The binder covers a patch of loops, strands and helices, rich in aspartate, on a protein-tyrosine-phosphatase from Halobacteria.

Target sequence: MPPEPNATDRTATDRTATDRTVDSTDATCSNDADDDPVRIAFMCVRNAGRSQMATAVAERERERRGLTDRVEIATGGTQPADHVHEEVVEVMAEVGIDLSNRTPTAITIEELRSCDYVATMGCSTLDVGELGADANVDVRDWALLDPDGEDLDRVREIREEIAGRVEDLFAEIAADDDAA

Starting binder: QYSPSDQALLDEYDYYYYVEYAGGNPARGLEKAMEPLRELIYRYMAAGDIARQRAIRRDFRRAKRASRRLARQ

Folding the sequences together gives this model.
Amino acid sequence: MPPEPNATDRTATDRTATDRTVDSTDATCSNDADDDPVRIAFMCVRNAGRSQMATAVAERERERRGLTDRVEIATGGTQPADHVHEEVVEVMAEVGIDLSNRTPTAITIEELRSCDYVATMGCSTLDVGELGADANVDVRDWALLDPDGEDLDRVREIREEIAGRVEDLFAEIAADDDAA
Amino acid sequence: QYSPSDQALLDEYDYYYYVEYAGGNPARGLEKAMEPLRELIYRYMAAGDIARQRAIRRDFRRAKRASRRLARQ
Repeated sequence: MPPEPNATDRTATDRTATDRTVDSTDATCSNDADDDPVRIAFMCVRNAGRSQMATAVAERERERRGLTDRVEIATGGTQPADHVHEEVVEVMAEVGIDLSNRTPTAITIEELRSCDYVATMGCSTLDVGELGADANVDVRDWALLDPDGEDLDRVREIREEIAGRVEDLFAEIAADDDAA
Repeated sequence: QYSPSDQALLDEYDYYYYVEYAGGNPARGLEKAMEPLRELIYRYMAAGDIARQRAIRRDFRRAKRASRRLARQ
């Protein structure tokens, strides 16, 4: 299977020296690299607030962009809670997302290492340095306010910040695919 | 534009990704292609050069995904 040429933003300020031509993907049909999904994990300590909001927003953005076969989403916490926070369920329902049937779950460092992106959200006790020192995973520290114990207006602000960061991430992923 | 040392790593990546992976030795080609990219990622992380780091990570993710796909076969 011939690989796609490297025609991407490798050259943020530079000419790419590695790409002799931009090949038509039509000629290579079924390029196995292009068929494997991008794997994203959203995580925090309890998996009951920020990461649940991020996951749900990301699932919606994936659908809106037609990327269901191209993006896999995982979520979890290091010490998962029993339930998604009630305030989080309420605030997400306002925007048409029902989290009432979501259950916080654990996610291991091994699972995180299998991802292409990991967005952490106030998980200061997770060994982000160990994960971030591994070039295999692009770790994004979204130092977001913990919604637990905040009033609904504050939780709505956190929701909107998450939505913006998710949108930016998906725009980056989509731009990589279009540049190919 | 890349320094001569960084360009040498990119040339190594080009050989393994576009010649060995494409030329019928895909597992070795992908494994060897990722090594120079990993070094560049570390360099640009240490330098705080987000733009170059991001560019190199695109190639790294592509190679890593291809390697995962081969492992499933």

The binder's third helix lays arginines and a lysine along target Asp32, Asp36, Asp116, Asp138 and Asp176. Its second helix meets the target loop around Ala135, and its first lies near target Arg10. All structures and outcomes here are computed, and none has been confirmed by experiment. The starting binder is the first lead, and each trial edits the current lead.

How does M45L+R61V compare with the starting binder?

Prediction: It ranks lower. Binder Met45, in the second helix, only grazes target Gly132, while Arg61, in the third, hydrogen-bonds to target Tyr117 and forms salt bridges with Asp138 and Asp176. Valine can do neither, a plausible cause, but the variant cannot be placed reliably, so its contacts are unknown.

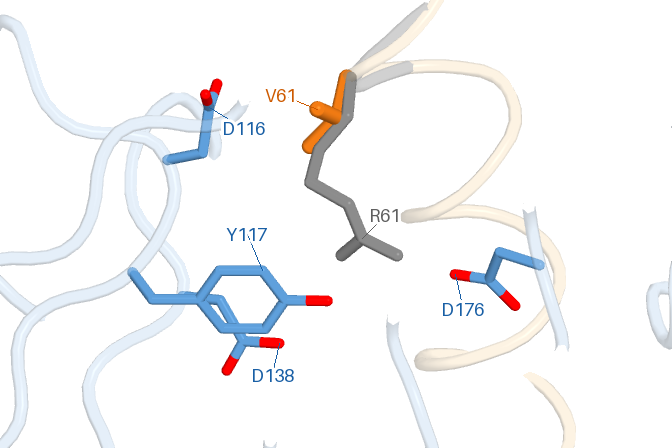
R61V, with the variant overlaid on the earlier pose, shows the old side chain in gray, the new in orange and target Asp116, Tyr117, Asp138 and Asp176 in blue. Each close-up shows one of several predicted models, with close polar atoms joined by dashes; the discussion ignores those that don't recur across predictions.

What does P36L+Y42R do in the second helix?

Prediction: It ranks far higher and becomes the current lead. Binder position 36 makes no lasting contact with either side chain. Tyr42 hydrogen-bonds to the backbone of target Ala133, whereas Arg42 only brushes Ala133, Asp134 and Ala135 as the binder repositions. Leucine may steady the helix and arginine may suit the acidic surroundings, but neither edit is isolated.

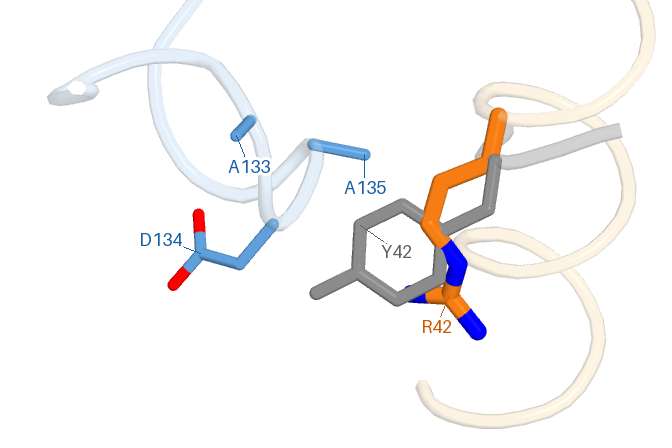
Y42R is shown beside target Ala133, Asp134 and Ala135.

What follows from K64L+R69H in the third helix?

Prediction: The calculation strongly disfavors it. Binder Lys64 hydrogen-bonds to the backbone of target Asn136, which leucine can only rest against. His69 touches target Asp32, which Arg69 only skims. The binder moves, and the lost hydrogen bond or the reduced positive charge could be responsible.

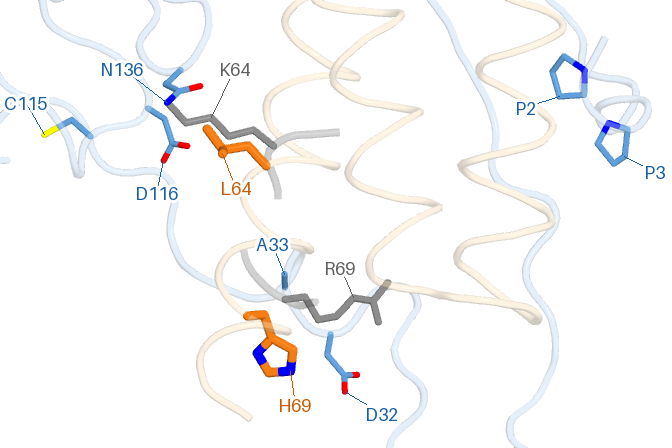
K64L and R69H appear with target Asp32, Ala33, Asp116 and Asn136.

How does R68W fare?

Prediction: Predicted binding is weaker. Binder Arg68, in the third helix, forms a salt bridge with target Asp116 and a hydrogen bond to the backbone of Ser114. Tryptophan leans on target Arg39 and Ser114 but keeps neither bond, suggesting that bulk cannot replace them.

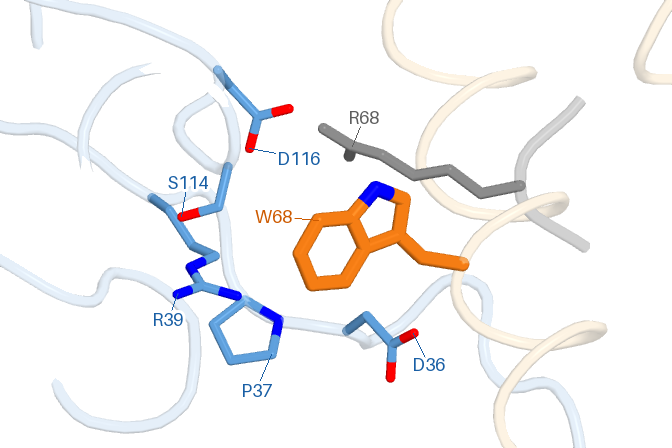
R68W is drawn among target Asp36, Arg39, Ser114 and Asp116.

What happens with R61D?

Prediction: It is expected to reduce affinity greatly. Binder Arg61 loses its hydrogen bond to target Tyr117, and its salt bridge with Asp176 gives way to neighboring negative charges. Together with the earlier valine variant, this suggests that the site needs a long, positive side chain.

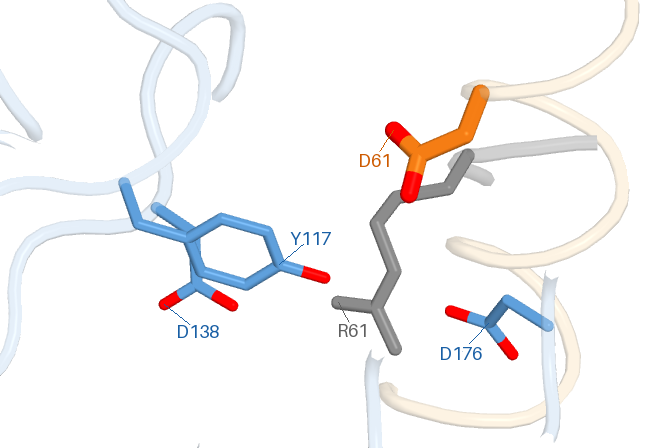
R61D is shown with target Tyr117, Asp138 and Asp176.

Where does Y21F+I41V rank?

Prediction: Far below the current lead. Binder Tyr21, in the first helix, touches target Pro3, while phenylalanine, lacking the hydroxyl, makes no persistent contact. In the second helix, Val41 meets target Ala135 as Ile41 does. The binder resettles, and these small contact changes do not account for so large a drop.

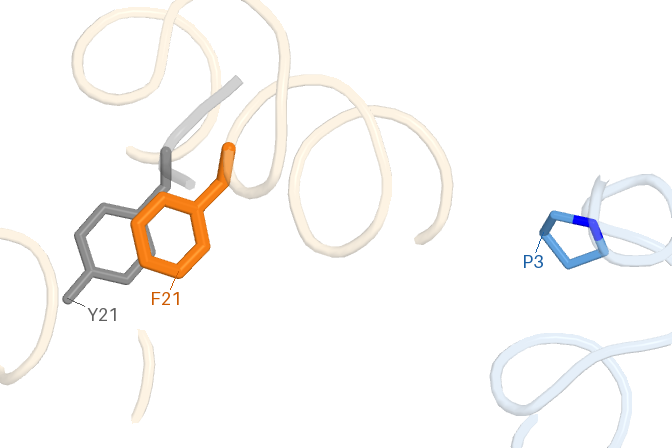
Y21F appears next to target Pro3.

What is the effect of D59E+L70T in the third helix?

Prediction: The pair is disfavored by the calculation. Binder Asp59 forms salt bridges with target Arg10 and Arg15, but the longer glutamate lies against Thr18 instead. Position 70 has no stable target contact either way. Keeping the charge may not be enough if the reach changes, though L70T could also contribute.

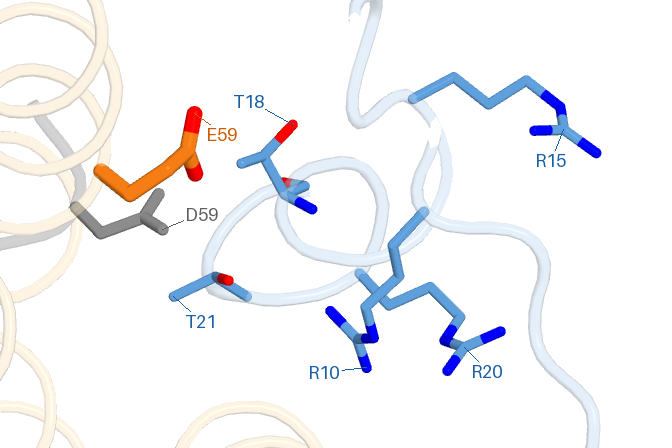
D59E is drawn with target Arg10, Arg15 and Thr18.

How does the charge reversal E39R fare?

Prediction: It is expected to enhance affinity and joins the current lead. Neither side chain at this second-helix position holds a target contact, so the effect seems indirect, perhaps through attraction to an acidic surface. In the adjusted pose, binder Arg42 meets target Asp134, and binder Lys64 gains a hydrogen bond to the backbone of target Arg113.

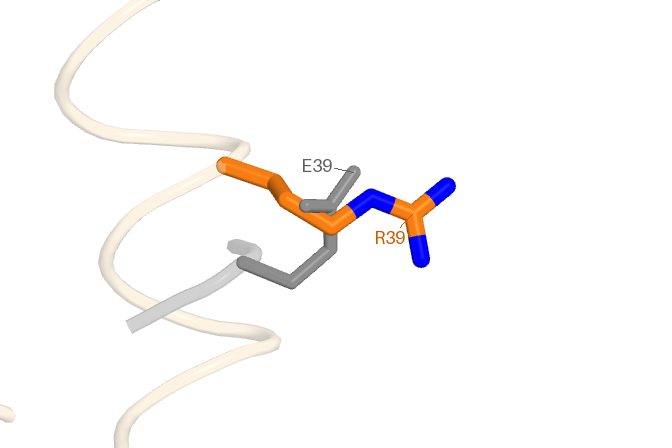
E39R is shown with no target residue near enough to draw.

What comes of L36P+F60L?

Prediction: The variant ranks lower. Proline returns to binder position 36, still without a regular target contact. Phe60, in the third helix, rests against target Asn136, while the smaller leucine only grazes Ala135 and Asn136. Poorer packing or proline's strain on a helix could each explain the result.

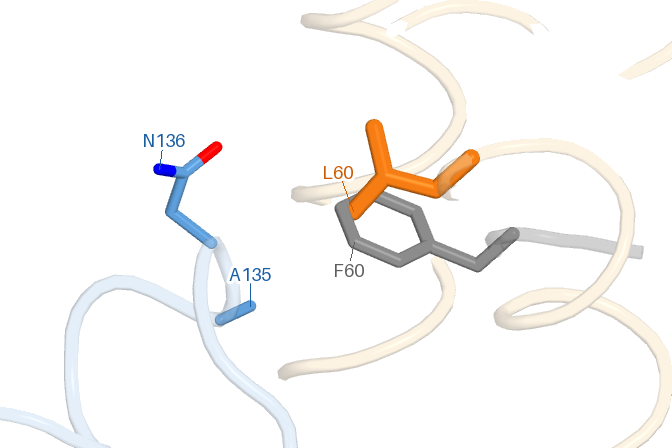
F60L appears beside target Ala135 and Asn136.

What does the calculation make of Q1N+P26E?

Prediction: It favors the pair, and both edits are carried into the current lead. Neither the binder's first residue nor position 26, in the second helix, engages the target consistently before or after. Binder Arg62 leaves the vicinity of target Arg15, but binder Arg65 approaches target Arg70, so the contacts offer no clear explanation.

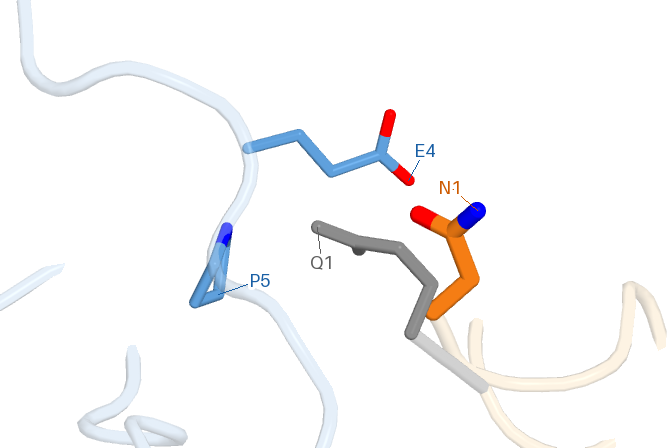
Q1N is drawn near target Glu4 and Pro5.

What happens with R65I in the third helix?

Prediction: Predicted binding is much weaker. Binder Arg65 lies against target Asp36 and Val38, whereas isoleucine scarcely reaches Asp36. The binder shifts, and its Asp59 loses the salt bridge to target Arg10. Arginine's length and charge appear to suit this spot despite the nearby target Arg70.

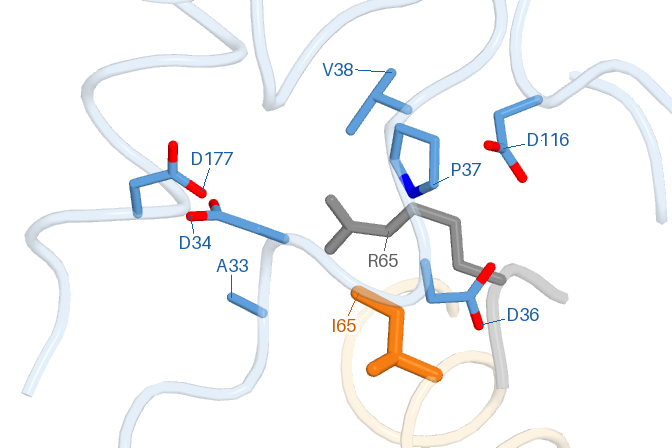
R65I is shown with target Asp36, Val38 and Asp116.

How does D14E+K64R compare?

Prediction: It ranks below the current lead. In the first helix, lengthening binder Asp14 moves its salt bridge from target Arg10 to Arg15. Arg64 keeps the hydrogen bonds that Lys64 makes to the backbone of target Arg113, Cys115 and Asn136, and adds a salt bridge with Asp116. Elsewhere, binder Asp59 also lets go of target Arg10.

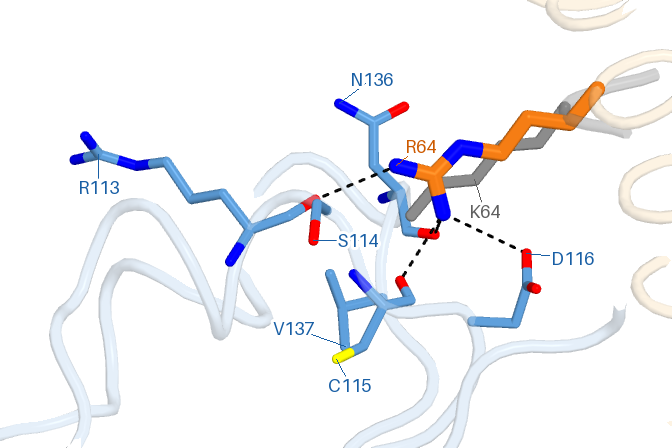
K64R appears among target Arg113, Cys115, Asp116 and Asn136.

What does K64R do alone?

Prediction: It too is disfavored, so D14E is not needed for a drop. Binder Arg64 again keeps the backbone bonds and gains target Asp116, but the binder moves, parting its Arg42 from target Asp134 and its Asp59 from target Arg10. With the leucine variant in mind, lysine's compact charged tip seems the best fit for this cluster of backbone oxygens.

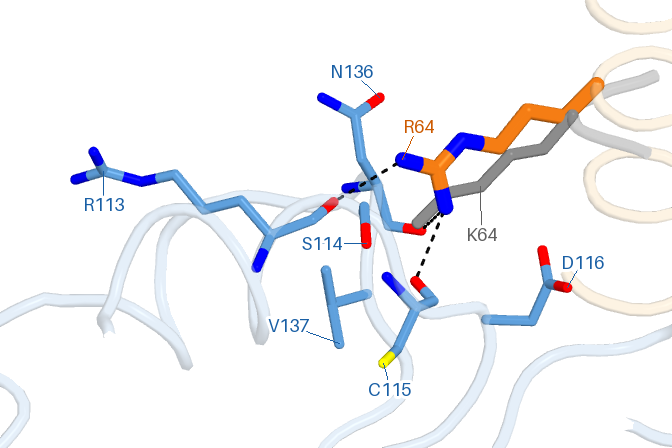
K64R is drawn with target Arg113, Ser114, Cys115, Asp116 and Asn136.

What is the outcome of A66V in the third helix?

Prediction: A large reduction in affinity is expected. Binder Ala66 and Val66 both touch target Ala33, but with valine the binder sits differently and its Asp59 separates from target Arg10. The branched side chain may crowd a close fit, and it is also less suited to a helix.

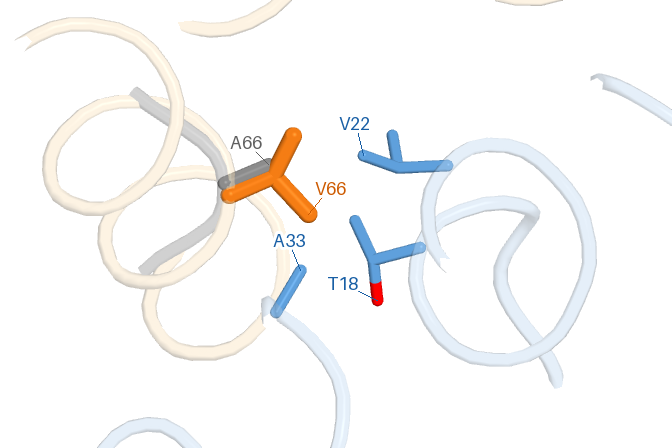
A66V, with the old binder overlaid on the new pose, is shown near target Thr18, Val22 and Ala33.

How does R57M+D59Q fare in the same helix?

Prediction: The calculation disfavors it. Binder Met57 keeps Arg57's contact with target Asp138 and adds Ala135, but carries no charge. Neutral Gln59 loses Asp59's salt bridge with target Arg10. This echoes the glutamate variant, although neither trial isolates position 59.

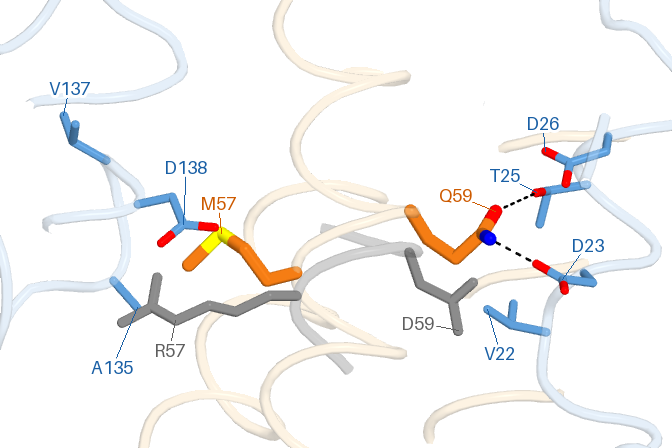
R57M and D59Q appear with target Asp23, Ala135, Val137 and Asp138.

What follows from R68A?

Prediction: Predicted binding weakens. In the current lead, binder Arg68 forms salt bridges with target Asp36 and Asp116 and hydrogen-bonds to the backbone of Pro37 and Ser114. Alanine reaches none of them. Since both a large and a small neutral replacement rank lower, arginine's polar bonds probably outweigh any repulsion from target Arg39.

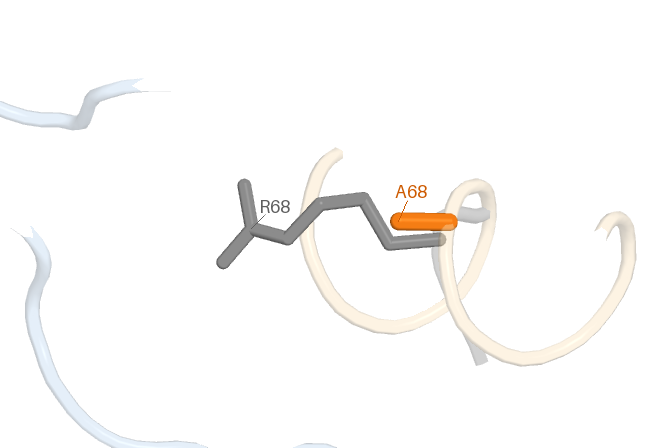
R68A is shown with the old binder overlaid on the new pose and no target residue close enough to draw.

Where does A55E+A66S rank?

Prediction: Lower than the current lead. In the third helix, binder Ala55 touches target Arg10 and Ala66 touches target Ala33, and neither replacement keeps its contact. Glutamate forms no salt bridge with Arg10 despite their opposite charges. Small nonpolar side chains may suit both spots, though the edits cannot be separated.

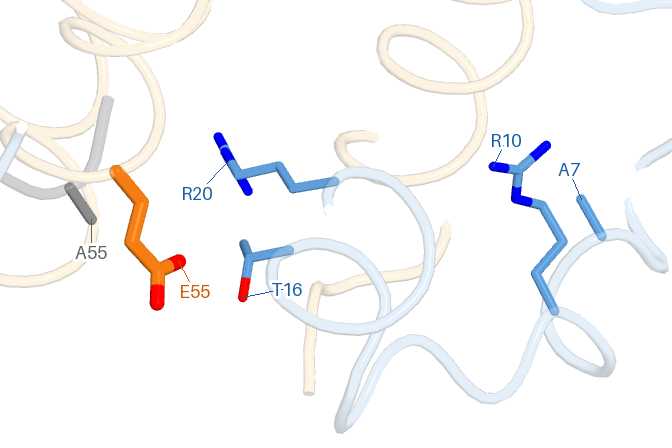
A55E is drawn near target Ala7, Arg10, Thr16 and Arg20.

The best design overall carries Q1N+P26E+P36L+E39R+Y42R. It ranks far higher than the start, and its interface is predicted with confidence.

Final binder: NYSPSDQALLDEYDYYYYVEYAGGNEARGLEKAMELLRRLIRRYMAAGDIARQRAIRRDFRRAKRASRRLARQ

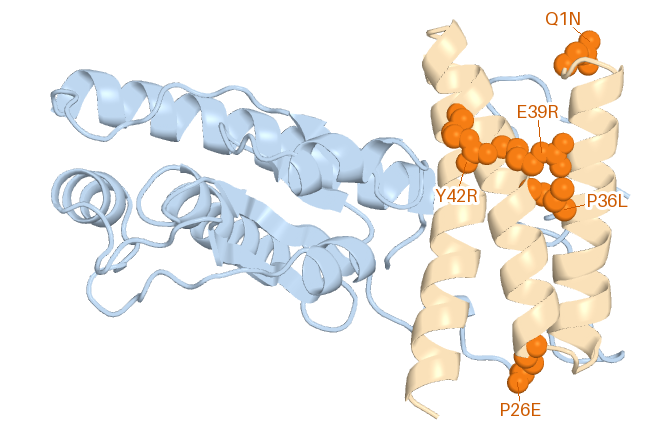
The final complex shows the target in pale blue, the binder in pale orange and the side chains that differ from the start as orange spheres.

For this target, the predictions favor a helix that offers long, positive side chains to the aspartates and exposed backbone. The clearest cases are binder Arg61 facing target Tyr117 and Asp138, Arg65 along target Asp36 and Val38, and Arg68 linking target Asp36 and Asp116. Binder position 64 is best as lysine, bonded to the target backbone, and position 66 as alanine, against target Ala33.

Paired edits give more tentative support to binder Asp14, Ala55 and Asp59 around target Arg10, Phe60 against target Asn136, and Ile41 against target Ala135. The favored edits mostly lie outside direct contact and include added positive charge on the second helix. The predictions argue against neutral or acidic replacements for the central arginines, extra bulk at positions 64 and 66, and changes that pull the binder away from target Arg10.